The surface we are looking at belongs to the PpiC domain of the chaperone SurA from Idiomarina loihiensis. It is made largely of loops, with some strand and helix alongside, and it offers a binder a mix of proline, aromatic rings and charged side chains.

Here is the target's sequence: VQEVKARHILIKPSVILSDNKAKEMLNKYREQIASGEKTFAELAREHSADPGSASRGGDLGWARPNKYAPEFKQKVESIEQDTISEPFSTQFGWHIVEVTG

And here is our starting design, a minibinder of 72 residues: DRLADEFFDDLVRILRRQGYFDPRFRRRIRRNFRRFLEDEDDDDDLAFGGYSLRTDRFINRLQREYRRFRRQ

This is the structural model for those sequences.
Amino acid sequence: VQEVKARHILIKPSVILSDNKAKEMLNKYREQIASGEKTFAELAREHSADPGSASRGGDLGWARPNKYAPEFKQKVESIEQDTISEPFSTQFGWHIVEVTG
Amino acid sequence: DRLADEFFDDLVRILRRQGYFDPRFRRRIRRNFRRFLEDEDDDDDLAFGGYSLRTDRFINRLQREYRRFRRQ
């Protein structure tokens, strides 16, 4: 089993933040990254709800994908390196992910 | 240790952004976080990095405690 280096941004829906709004926010971040207005790392620091990675630009380090939640594992295994995924959900909320190594 | 401190600071920052923070609530967050660190973690595989079901439940509990704090 090979290790993968990935980074992600997590948005958690709540009573004040709907699933649709979470997806909308993540798609806006993808657009900002694509245009060069912002970097993935900046947006993760500013907006990610994951306290384990937000201050490191969303970086999760090297890990075997089988340790990840099923939807996250599937996404990490299927996307091309250096491609930012479309928003997807896990039981924890909505994400975008990029495999960087 | 220093990683726990960084996690705590990020946790507070995240809660504040989400509207679940008041300076008077910070002490309760710290107390709950200390208990969270003391529990042995032998449950679920990590969801991504250091984030797990246990972490998610903890954050959800803090949000509920904040809402009760505001109603008093």

Every structure and every effect on binding here is computed, and none is measured.

At the start, the binder's first helix lies along the target's stretch from E46 to S55. A binder loop reaches toward the target's strands, and the third helix meets the target's K12, P51 and F92. Each variant is built on the best design so far, which we will call the reference, and is compared with it.

We begin with Y51→H. This tyrosine sits in the binder's loop, against the target's L10, D50, P51 and F92. If histidine is introduced, the predicted verdict for binding is essentially no change. The smaller ring loses the target's P51 but keeps the other partners and forms a hydrogen bond to D50. A polar gain may offset a packing loss, though contacts also change elsewhere. We keep the tyrosine.

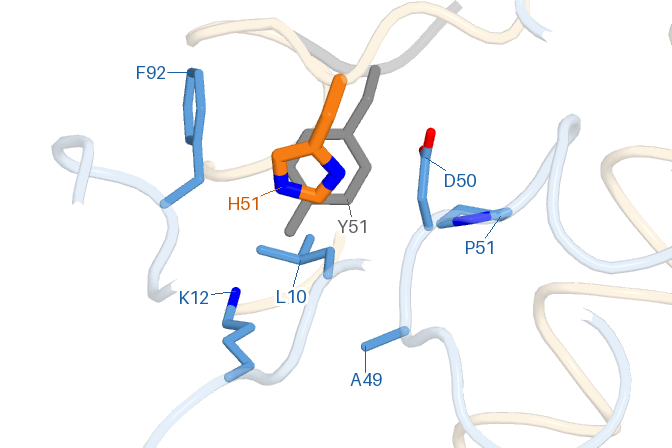
Y51→H, with the old side chain in gray, the new one in orange, and target residues including L10, D50, P51 and F92 in blue. These views use one predicted model apiece and draw its polar contacts as dashes; a bond that most other predictions lack is treated as absent in the text.

Now take F7→L, in the first helix, where phenylalanine rests on the target's P51 and G52. Think of this mutation as roughly neutral for predicted binding. There is some doubt, because the variant cannot be placed reliably on the target, so we cannot say whether leucine does the ring's job. The reference stands.

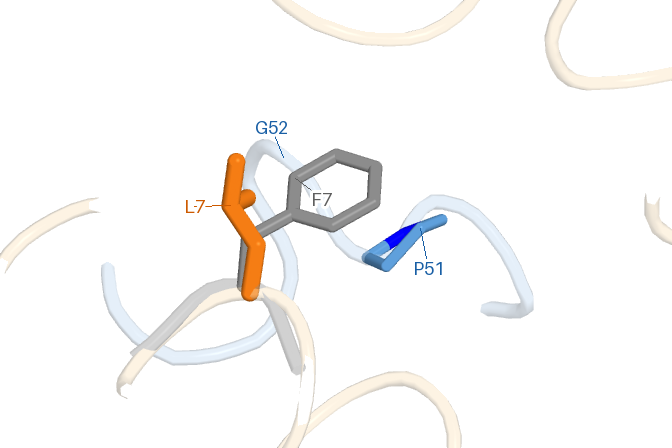
F7→L beside the target's P51 and G52.

Back in the loop, A47→R replaces an alanine that touches the target's F92. With arginine, the binder's modelled hold on the target tightens. Yet the new residue only grazes the target's R56, so its own contacts do not explain the gain. This variant becomes the reference.

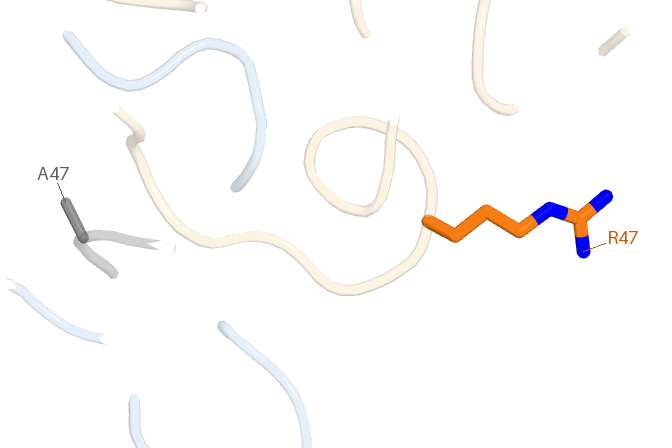
A47→R, with the old binder laid onto the new pose and no target residue near enough to draw.

The next variant combines F7→L, I14→Y and Y51→N. All the old residues touch the target's P51. The isoleucine also meets its A49 and D50, and the tyrosine now hydrogen-bonds to its K12. If these mutations go in together, the computed verdict is severe impairment. No dependable pose emerges. Reshaping so much of the packing around that proline may be the trouble, but we cannot blame any single mutation, and none is kept.

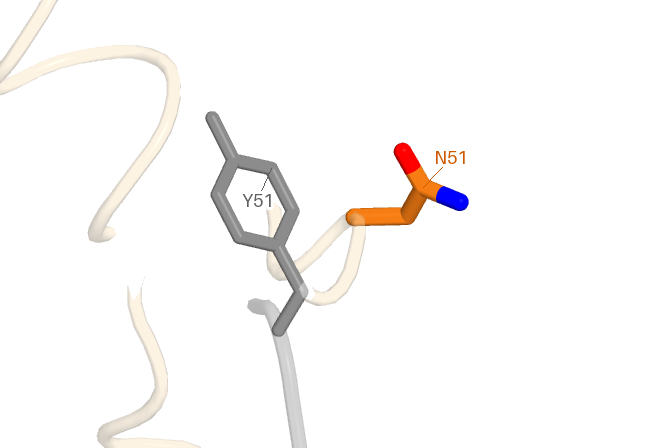
Y51→N, with the old binder overlaid on the new pose and no target residue within drawing range.

What about R47→E, which reverses the charge of the arginine that brushes the target's R56? Think of it as a downgrade to expected binding. The pose shifts, and the glutamate's backbone hydrogen-bonds to the target's backbone at K67, Y68 and A69. Meanwhile, binder Y51 comes off target P51, and binder D10 stops packing against target S55. Those losses may outweigh the new contacts. Arginine stays.

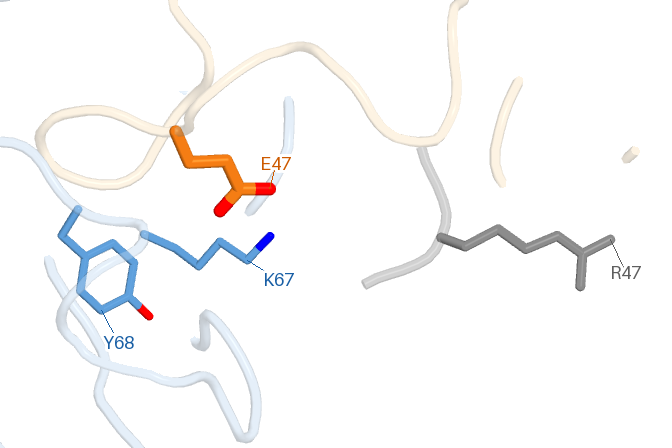
R47→E near the target's K67 and Y68, with the old binder laid onto the new pose.

Now consider G49→Y, Y51→E and L53→W together. The loop glycine lightly touches the target's G52, R56 and L60. The tyrosine lies against its L10, D50, P51 and F92, and the leucine, in the third helix, also leans on F92. With these mutations, the predicted hold loosens greatly. We have no trustworthy pose to inspect. Added bulk could crowd the interface, and glutamate could be repelled by the target's D50, but the effects cannot be separated. We leave the set behind.

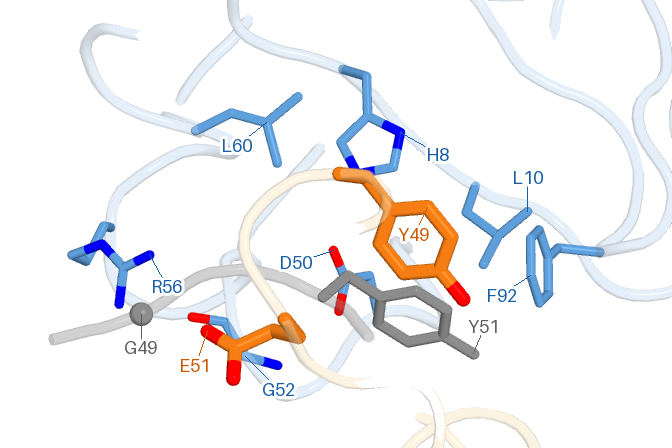
G49→Y and Y51→E among target residues including H8, L10, D50 and F92, with the old binder overlaid on the new pose.

I14→S changes the first-helix isoleucine that covers the target's A49, D50 and P51. If serine takes its place, the modelled verdict is impairment. Serine scarcely reaches the target's A49, and binder Y51 loses its hydrogen bond to target K12. A short polar side chain probably cannot supply the packing that isoleucine does, so the reference is unchanged.

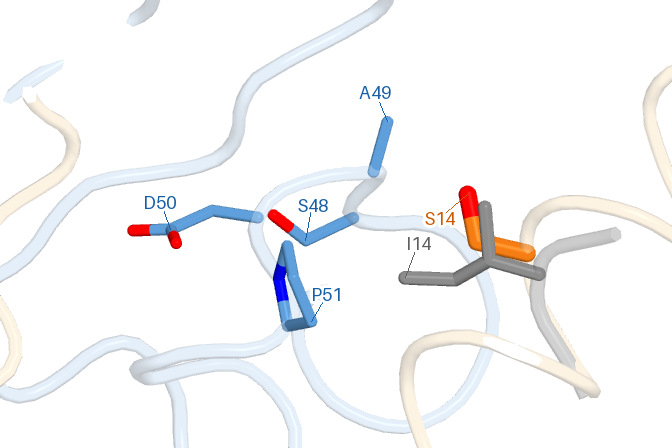
I14→S facing the target's S48, A49, D50 and P51.

Next come D10→G, R17→N and F48→A. In the first helix, the aspartate touches the target's P51 and hydrogen-bonds to its S55, while the arginine bonds to the target's backbone from E46 to S48. The loop phenylalanine, well packed in the starting design, now only skims the target's R56, L60 and G61. Think of this trio as an upgrade to predicted binding.

The pose moves. Glycine bonds to target S55 through its backbone, asparagine bonds to the backbone of target E46, and alanine settles against target T90 and F92. Binder E6 also engages target S55 and R56, and binder L46 reaches target A69. Smaller side chains may let the binder seat itself better, though the credit belongs to the whole set. All three enter the reference.

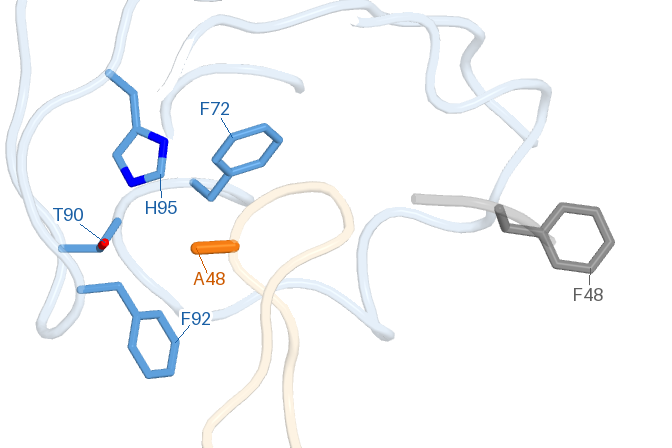
F48→A with the target's F72, T90, F92 and H95, the old binder being laid onto the new pose.

Another combination is F7→I, D9→T and G49→Y. The phenylalanine lies on the target's P51 and G52, the aspartate hardly meets its S55, and the glycine sits loosely by its H8, D50, L60, Y68 and F72. With these changes, the computed hold becomes far looser, and the binder's placement is uncertain. Both variants carrying G49→Y fare badly, which suggests that the loop needs glycine's small size or flexibility, but that mutation is never tested alone. The reference stands.

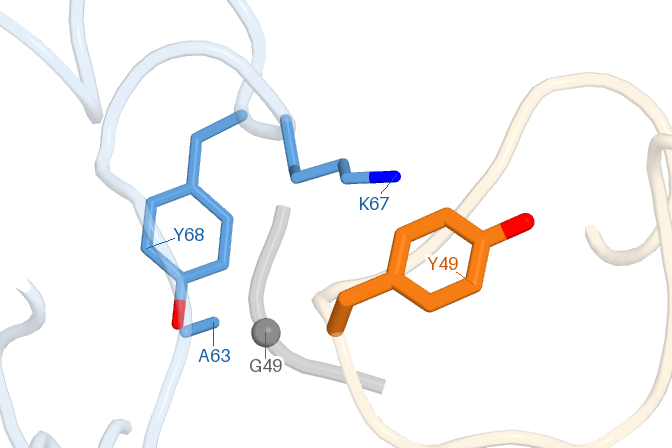
G49→Y near the target's A63, K67 and Y68, with the old binder overlaid on the new pose.

R47→G removes the side chain of an arginine whose backbone now pairs with that of the target's K67 and A69. If glycine is introduced, the expected verdict is impairment. Only the bond to A69 survives, and binder E6 and L46 lose their recently gained contacts. Glycine may leave this part of the loop too flexible, so we retain arginine.

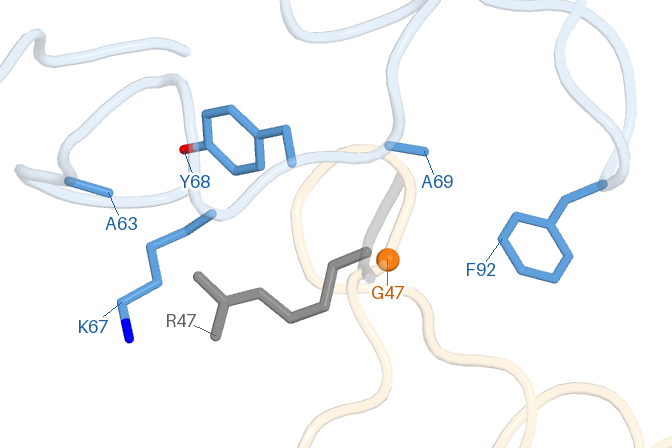
R47→G with target residues including K67, Y68 and A69.

Near the beginning of the first helix, L3→Q replaces a leucine resting against the target's R56. Think of glutamine here as an upgrade to modelled binding. It makes no lasting contact with the target, so the reason is unclear, although a polar side chain may suit a position open to water. We carry it forward.

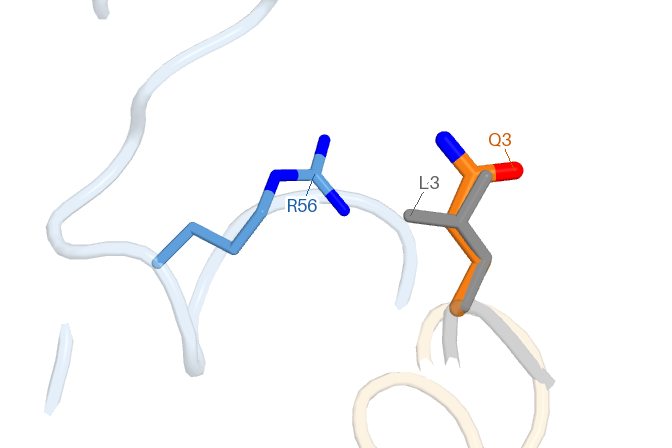
L3→Q beside the target's R56.

L53→R puts a charge where the third helix's leucine meets the target's F92. With this mutation, the predicted hold is about the same. Arginine still lies against that ring, probably through its hydrocarbon stem, and adds a hydrogen bond to target Q91. Elsewhere, among other changes, binder E6 loses a salt bridge to target R56, so gains and losses may cancel. Leucine stays.

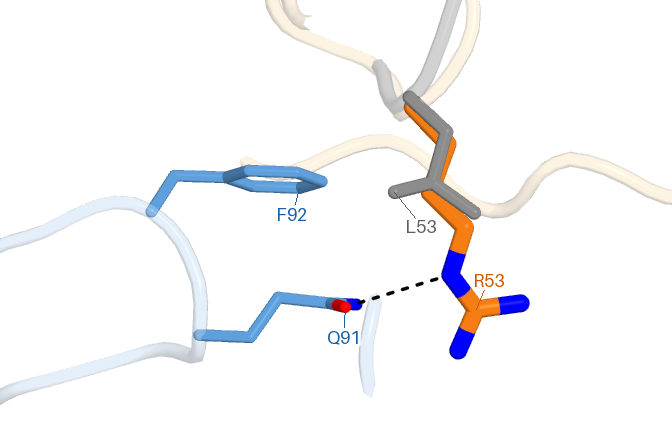
L53→R next to the target's Q91 and F92.

E6→D shortens that first-helix glutamate, which packs and pairs its charge with the target's R56 while its backbone bonds to target S55. If aspartate goes in, the computed verdict is little change. The packing and backbone bond persist without the salt bridge, suggesting that the bridge contributes little. We keep glutamate.

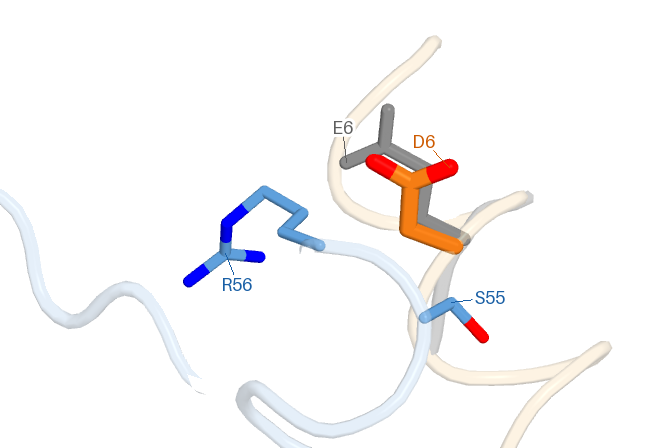
E6→D alongside the target's S55 and R56.

L46→Y enlarges a loop leucine nestled against the target's K67, Y68 and A69. Think of it as a downgrade to predicted binding. Tyrosine keeps the target's Y68 and A69 but loses K67, and the first helix gives up contacts with target S55 and R56. The larger ring may nudge the binder out of position. We stay with leucine.

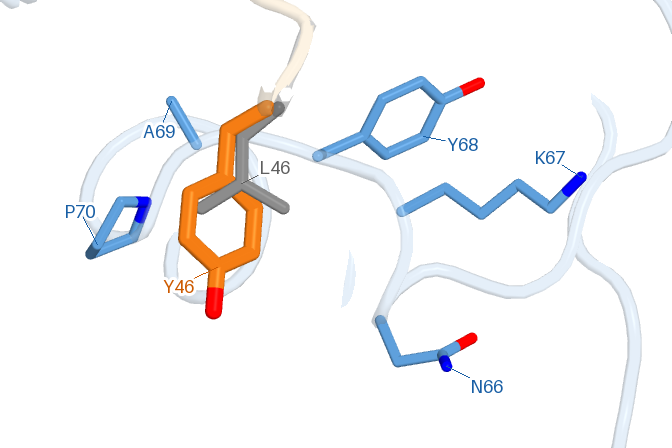
L46→Y against the target's N66, K67, Y68, A69 and P70.

The best design overall is therefore the reference established by L3→Q, which also carries D10→G, R17→N, A47→R and F48→A. It is predicted to bind far better than the start, with moderate confidence in its modelled interface.

Here is its sequence: DRQADEFFDGLVRILRNQGYFDPRFRRRIRRNFRRFLEDEDDDDDLRAGGYSLRTDRFINRLQREYRRFRRQ

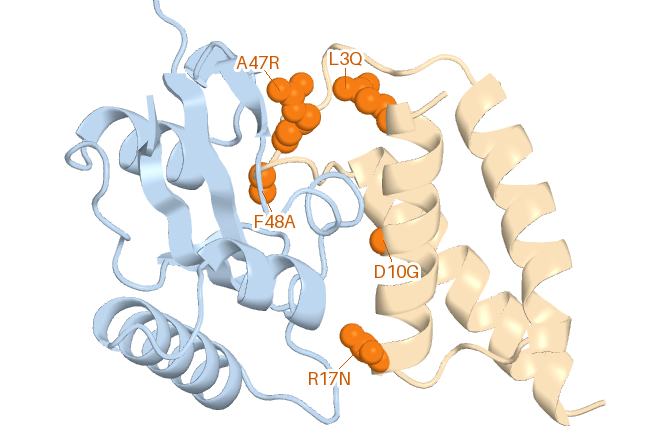
The whole final complex, with the target in pale blue, the binder in pale orange, and side chains that differ from the start as orange spheres.

So what does this target want? The predictions favor nonpolar cover for its P51 and F92. The binder's F7, I14 and I59 meet the proline, its A48 and L53 meet the phenylalanine, and Y51 spans both, while D56 pairs with the target's K12. Histidine is tolerated at binder position 51, as are arginine at 53 and aspartate at 6.

Along the target's K67 to A69, the predictions favor leucine over tyrosine at binder position 46, and arginine over alanine, glutamate or glycine at 47. They also favor polar glutamine at 3 and, as a set, smaller residues at 10, 17 and 48. They argue against shrinking the binder's I14 to serine, and against combinations that put tyrosine at 49 or strip the ring from 51.